# Swapping residues in an antibody against D-alanyl carrier protein

The target is D-alanyl carrier protein from Bacillota. The site is a strongly acidic patch of helices and loops, with a few hydrophobic side chains among the carboxylates.

Target sequence: MLKMEEKILDLLEEICEDDIIREERDMDLFEEDILDSLGFAELLTRIEEETGVIISPSEVVRDDINTVNKILELVKSKKQG

Starting antibody Fv: VH: EVQLVQSGAEVKKPGSSVKVSCKASGGSKSNLIISWVRQAPGQGLEWMGVIDHRRGYINYAQKFQGRVTITADESTSTAYMELSSLRSEDTAVYYCAKERKSRPYGNQLLYWGQGTLVTVSS VL: NFMLTQPHSVSESPGKTVTISCTRSSGSIGSNTVQWYQQRPGSAPTTVIYDNNKRPSGVPDRFSGSIDSSSNSASLTISGLKTEDEADYYCQSTDDSGTILVFGGGTKLTVL

Here is the predicted structure of the unmutated complex.
Amino acid sequence: MLKMEEKILDLLEEICEDDIIREERDMDLFEEDILDSLGFAELLTRIEEETGVIISPSEVVRDDINTVNKILELVKSKKQG
Amino acid sequence: EVQLVQSGAEVKKPGSSVKVSCKASGGSKSNLIISWVRQAPGQGLEWMGVIDHRRGYINYAQKFQGRVTITADESTSTAYMELSSLRSEDTAVYYCAKERKSRPYGNQLLYWGQGTLVTVSS
Amino acid sequence: NFMLTQPHSVSESPGKTVTISCTRSSGSIGSNTVQWYQQRPGSAPTTVIYDNNKRPSGVPDRFSGSIDSSSNSASLTISGLKTEDEADYYCQSTDDSGTILVFGGGTKLTVL
């Protein structure tokens, strides 16, 4: 799972244009204006492209995906079934 | 976590040059934004300059313009600071520090190297 | 172009609260973010506050930062003082062009 975690971190850094996300894993990305709804939609598309994991925007609420750690756990859980 | 490891202490004669290295680990290879800060014995922190290799951006403090050269090697995640025409007043601990990549530019130093003592003596 | 002025030293007893000021001489303190660095004797600086009031992971929540536009200053507040907080503290900001980092002169905190 380290390779998938690195892929997600790379995507987040690219989309957010901010490398703080690599270290501040429990920071609220939306409240800090680091990630917005458009960026999150892009992230989901890129996650499918890079890992094959499909996450529908309709299946998540903001509080479930508002930190790096929550995003990583969601991808991990979807990969395992 | 980001870690910065600097080259070892140096003893130099006046008029010579020193080149200090700063290797970053735990971060993105393309985000090597490194400032150099020195501290003379018993003194405060003094900014020398910054390199942002990805943006192709380098800036030097006016005091060091013409004597300092800051470079980076993205493939090894290593930044370098070279200070020429050394004088006894250049005796100091030289730190590298990683700046947060943000938009707009933040100038926020988040991680610091251990420091490199450069002693300039006759 | 501007200076950041800090008290040379402050002292306070364990368990108490101390505030270290950082006053900008010209232009607005709010024009750029303020960072705070802790430097224990013989050690490299470490960042305790960035972006005015944010703590890196691992920095206790008894460290806080604030901005006061009316006095044109930033403050580092350390509550519940511990002996390991004894260190030099530096504030830092950036000039109005966004290209030059400026450090305060530093404050020696003694915990009695």

Numbering is sequential along each chain; antibody residues carry a VH or VL label. Every statement about structure or binding here rests on computation rather than experiment.

Initially, VH Lys98, Arg100 and Arg103 in CDR-H3 formed salt bridges with target Asp19, Asp18 and Glu17, respectively. VL Lys54 paired with target Glu32, and VL Tyr50 lay against target Ile20.

## VH asparagine 107 to glycine

The predicted outcome of this CDR-H3 swap was a gain in binding. Neither residue made steady target contact, but the pose shifted: VH Ser28 gained a backbone hydrogen bond to target Glu13, while VH Lys101 lost its hydrogen bonds to target Asp19. Glycine's flexibility may have let the loop settle differently. The swap was kept.

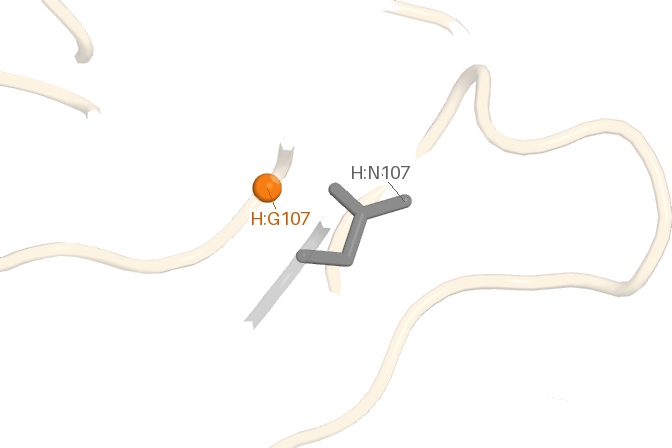
VH asparagine 107 (gray) to glycine (orange), with no target residue, blue in other close-ups, near enough to draw. In every panel, a dashed line is a polar contact in that particular model; the text counts only contacts that most of the models share.

## VH asparagine 31 to aspartate

This variant showed sharply reduced predicted binding relative to the best design so far. In CDR-H1, VH Asn31 had hydrogen-bonded to target Glu13 and touched Glu17. Aspartate gave no reliable pose, plausibly because those carboxylates repelled it.

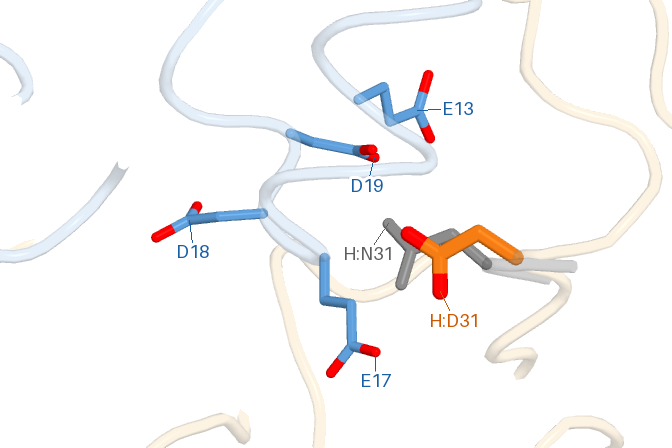
VH asparagine 31 to aspartate, with target Glu13, Glu17, Asp18 and Asp19.

## VH serine 30 to arginine

In the model, this CDR-H1 swap left the antibody binding less tightly. VH Ser30 had only grazed target Glu14. Arginine formed a salt bridge with target Glu24 and rested against Met27, but in a different pose, which apparently cost more than the new contacts repaid.

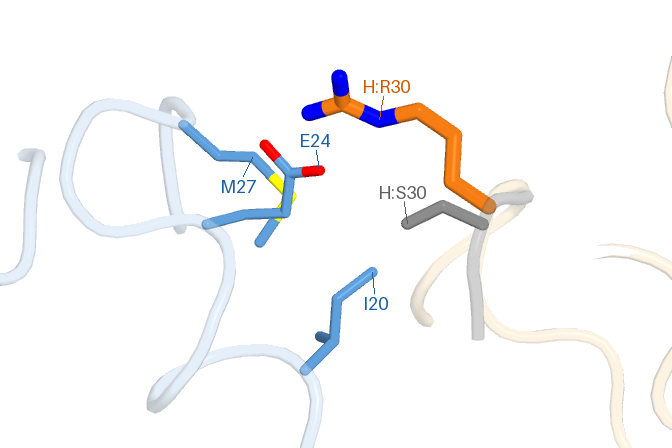
VH serine 30 to arginine, overlaid in the new pose, with target Ile20, Glu24 and Met27.

## VH arginine 100 to asparagine

With this swap applied, predicted binding was greatly reduced. VH Arg100 had paired with target Asp18, leaned on Ile20 and shared a backbone hydrogen bond with Asp19. Short, neutral asparagine yielded no convincing complex, suggesting a need for charge, reach or both.

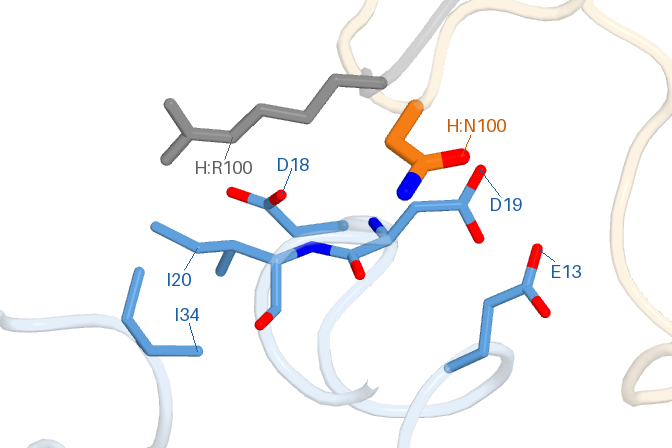
VH arginine 100 to asparagine, overlaid in the earlier pose, with target Asp18, Asp19 and Ile20.

## VH asparagine 31 to serine

The computed outcome of this swap was a large loss of binding, with no dependable pose. Serine adds no charge, so repulsion cannot explain both results here. The asparagine amide probably offered a reach toward target Glu13 and Glu17 that serine lacked.

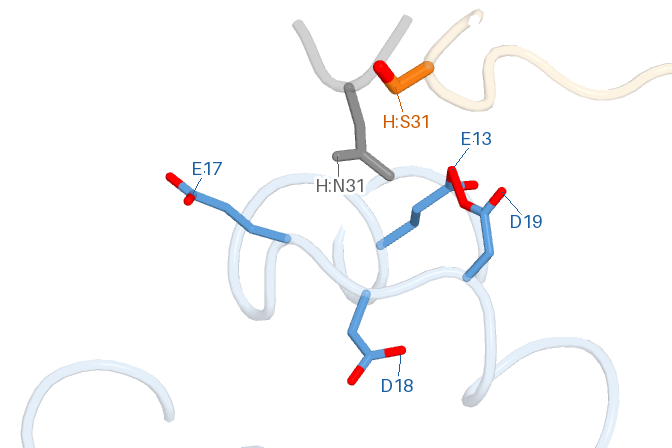
VH asparagine 31 to serine, with target Glu13, Glu17, Asp18 and Asp19.

## VH serine 28 to threonine

This CDR-H1 variant showed much weaker modelled binding. Besides its backbone hydrogen bond, VH Ser28 had nestled against target Glu13 and Glu14. With threonine the antibody could not be placed reliably; the extra methyl group may have crowded the loop.

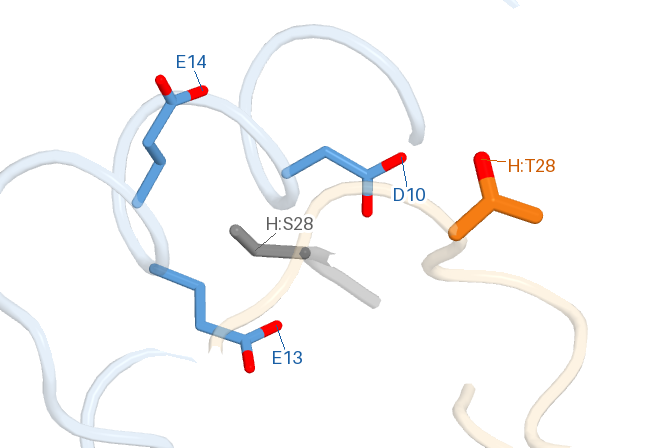
VH serine 28 to threonine, overlaid in the earlier pose, with target Asp10, Glu13 and Glu14.

## VH proline 104 to arginine

This CDR-H3 swap was predicted to leave the antibody binding more tightly. Proline had made no lasting contact, whereas arginine reached target Asp33 and formed a salt bridge. As the pose shifted, VH Lys101 paired with target Glu13 and regained its backbone hydrogen bonds to Asp19, although VH Ser28 let go of target Glu13. Both the charge and a freer backbone may have helped. The swap joined VH Gly107 in the best design so far.

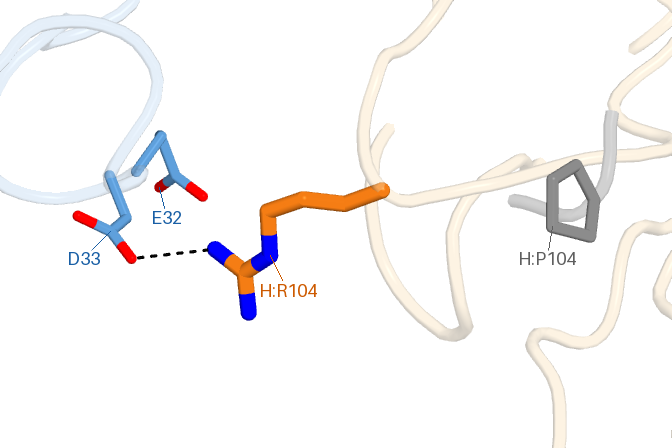
VH proline 104 to arginine, overlaid in the new pose, with target Glu32 and Asp33.

## VH leucine 110 to isoleucine

With this CDR-H3 swap applied, predicted binding was maintained. Both isomers merely brushed target Ile20, and new contacts from VL Tyr50 and Ser57 brought no clear benefit. Leucine stayed.

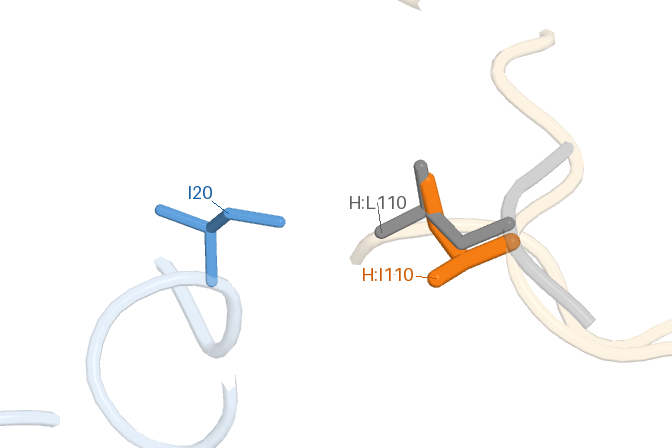
VH leucine 110 to isoleucine, with target Ile20.

## VH serine 102 to arginine

The modelled outcome of this CDR-H3 swap was no real change in binding. Serine's hydrogen bond to target Asp18 disappeared, and arginine only skimmed Glu17 and Asp18. Neighbouring VH Arg103 gained hydrogen bonds to the backbone of target Ile15 and Cys16, perhaps compensating. The swap was not kept.

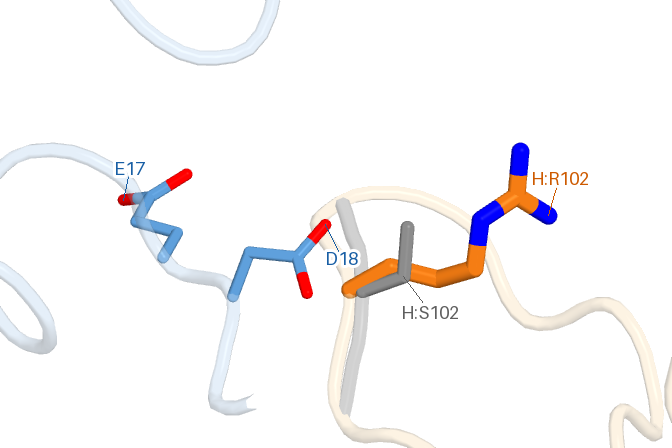
VH serine 102 to arginine, with target Glu17 and Asp18.

## VH arginine 100 to histidine

The histidine variant showed far weaker predicted binding and had no trustworthy pose. Shorter and mostly uncharged, histidine probably could not reproduce arginine's salt bridge to target Asp18 while also lying against Ile20.

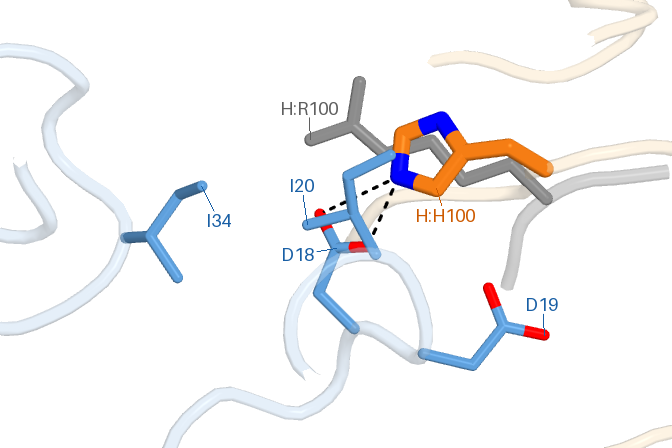
VH arginine 100 to histidine, with target Asp18, Asp19, Ile20 and Ile34.

## VL proline 56 to lysine

By prediction, this CDR-L2 swap left the antibody binding about as tightly. Proline had hardly reached target Glu24, while lysine formed a salt bridge with Glu23. Losses elsewhere may have offset it, including the links from VH Lys98 to target Asp19 and from the VL Ser57 side chain to target Glu24. Proline stayed.

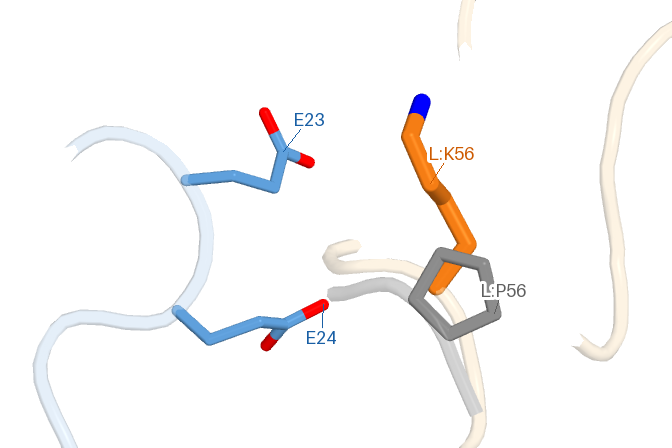
VL proline 56 to lysine, with target Glu23 and Glu24.

## VH arginine 100 to valine

With valine in place, computed binding was severely reduced, and no credible pose emerged. Valine might suit target Ile20 chemically, but it is short and cannot pair with Asp18. Hydrophobicity alone appeared insufficient.

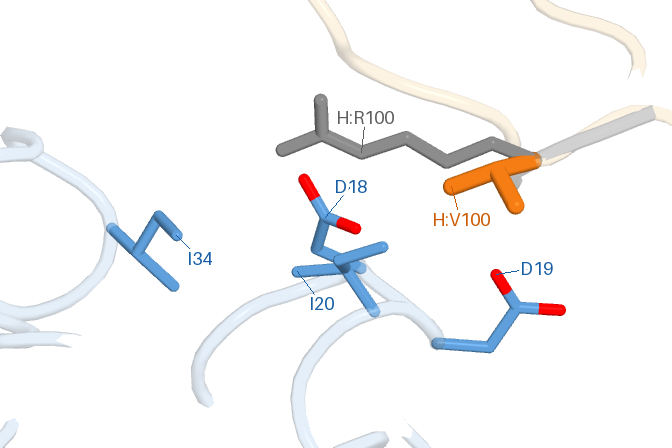
VH arginine 100 to valine, overlaid in the earlier pose, with target Asp18, Asp19 and Ile20.

## VH arginine 103 to histidine

The predicted outcome of this swap was essentially unchanged binding. Both residues rested against target Glu17 and hydrogen-bonded to it backbone to backbone. That bond needs no particular side chain, which may explain the tolerance. Arginine was retained.

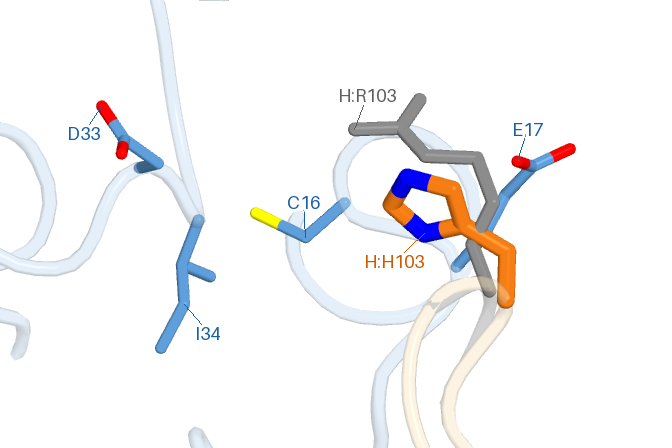
VH arginine 103 to histidine, with target Cys16, Glu17, Asp33 and Ile34.

## VL tyrosine 50 to glutamate

This framework variant showed greatly reduced modelled binding. The tyrosine ring had covered target Ile20, and glutamate left the pose uncertain. It likely sacrificed hydrophobic contact while bringing negative charge to an acidic surface.

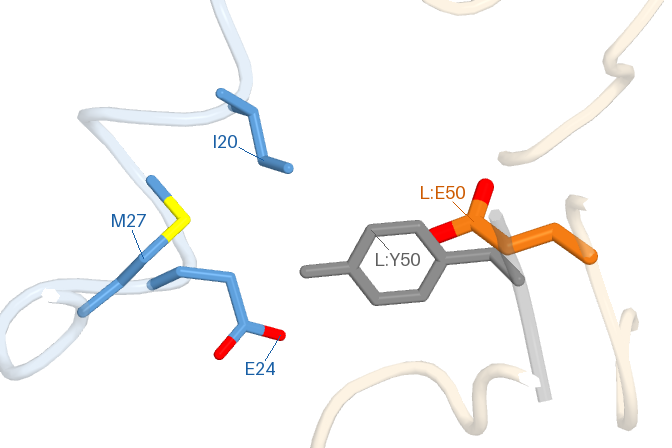
VL tyrosine 50 to glutamate, with target Ile20, Glu24 and Met27.

## VL serine 57 to phenylalanine

In the model, this CDR-L2 swap left binding about as tight. The side-chain hydrogen bond to target Glu24 vanished but the backbone one survived, and VH Arg103 gained a hydrogen bond to the backbone of target Cys16. The hydroxyl seemed dispensable, though serine stayed.

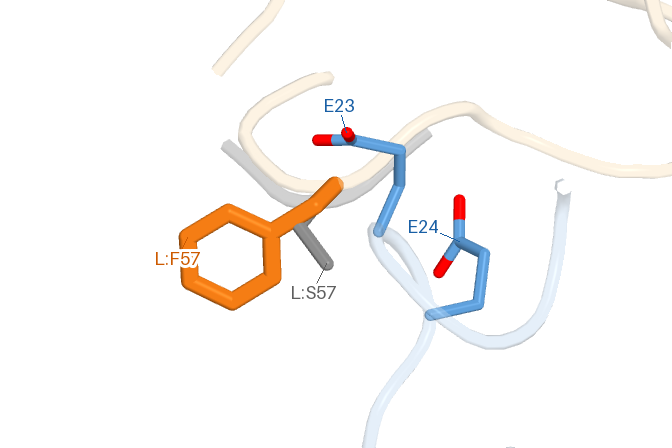
VL serine 57 to phenylalanine, with target Glu23 and Glu24.

## VH serine 102 to lysine

With this swap applied, predicted binding was reduced. Like arginine earlier, lysine gave up the hydrogen bond to target Asp18 for glancing contact with Glu17 and Asp18. This time nothing was gained elsewhere, which may account for the difference.

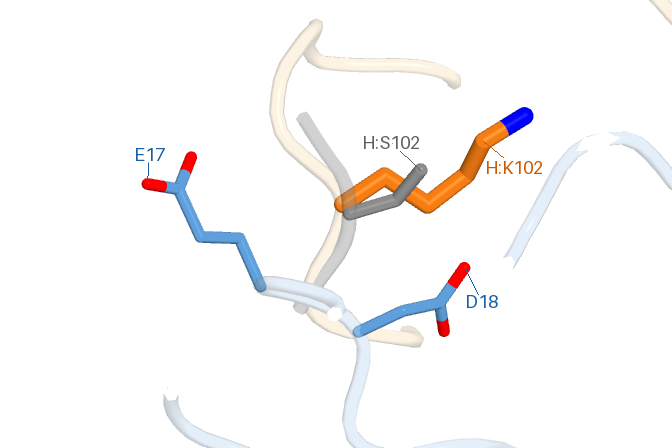
VH serine 102 to lysine, with target Glu17 and Asp18.

## VH glycine 106 to arginine

The computed outcome of this CDR-H3 swap was a gain in binding. Neither residue touched the target consistently. VH Ser28 met target Asp19, VH Ser30 replaced VH Asn31 in hydrogen-bonding to target Glu13, and VH Lys98 lost its salt bridge. These exchanges do not clearly explain the gain; longer-range attraction to the acidic surface is one possibility. The variant became the best design so far.

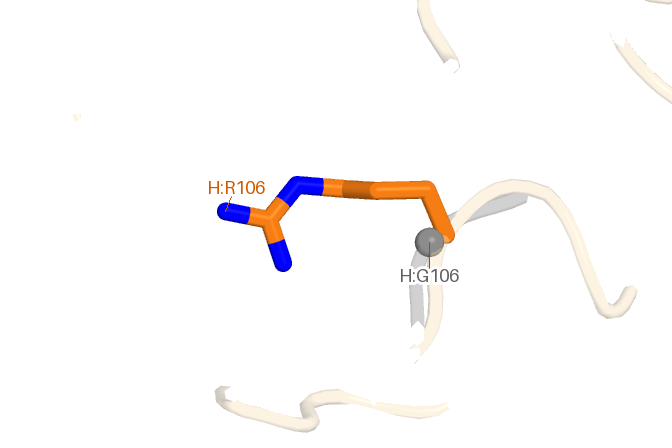
VH glycine 106 to arginine, with no target residue near enough to draw.

## VH arginine 104 to isoleucine

The isoleucine variant showed reduced predicted binding. Arginine had still lain against target Asp33, whereas isoleucine found no stable partner, and the new VH Ser28 and Ser30 contacts disappeared. Since both proline and isoleucine fared worse, a long, basic side chain probably suited this position. Arginine stayed.

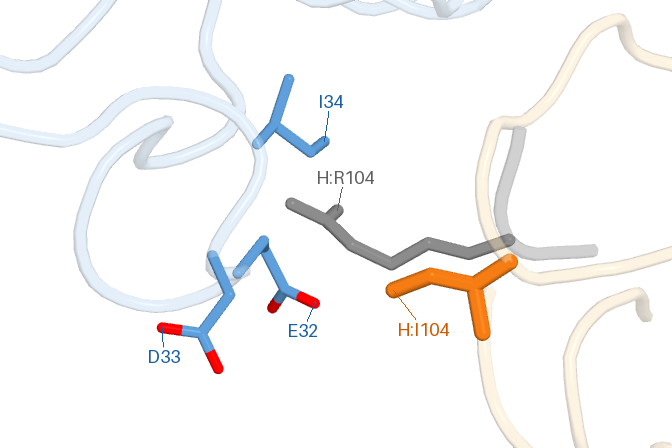
VH arginine 104 to isoleucine, with target Glu32, Asp33 and Ile34.

## The resulting design

The best design overall combined VH asparagine 107 to glycine, proline 104 to arginine and glycine 106 to arginine. Its predicted binding was far better than the starting antibody's, and its interface was modelled with confidence.

Final sequence: VH: EVQLVQSGAEVKKPGSSVKVSCKASGGSKSNLIISWVRQAPGQGLEWMGVIDHRRGYINYAQKFQGRVTITADESTSTAYMELSSLRSEDTAVYYCAKERKSRRYRGQLLYWGQGTLVTVSS VL: NFMLTQPHSVSESPGKTVTISCTRSSGSIGSNTVQWYQQRPGSAPTTVIYDNNKRPSGVPDRFSGSIDSSSNSASLTISGLKTEDEADYYCQSTDDSGTILVFGGGTKLTVL

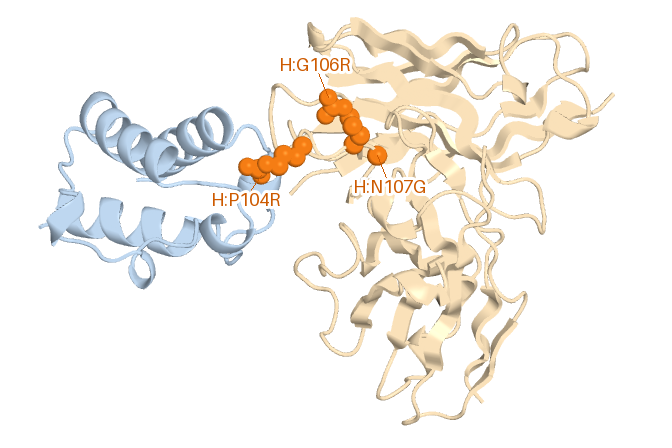
The final complex, with the target pale blue, the antibody pale orange and the changed side chains as orange spheres.

## What this target wants from a binder

The predictions favor a basic CDR-H3 whose charges are well placed. VH Arg100 spanned target Asp18 and Ile20 and tolerated none of the replacements tried. VH Lys101 engaged target Glu13 and Asp19, and VH Arg104 reached target Asp33, while VH position 103, beside target Glu17, also accepted histidine. Away from direct contact, arginine was preferred at VH 106 and glycine at VH 107.

They also favor small polar residues at VH Ser28, Asn31 and Ser102, and the aromatic VL Tyr50 against target Ile20. VL Lys54 paired with target Glu32 but was never varied.

The predictions argue against adding acidic side chains facing this site, and against assuming that conservative swaps in CDR-H1 are safe. Positive charge alone was no guarantee: a new salt bridge brought no predicted benefit when the antibody adopted a different pose, as with VH Arg30, or traded away other bonds, as with VL Lys56.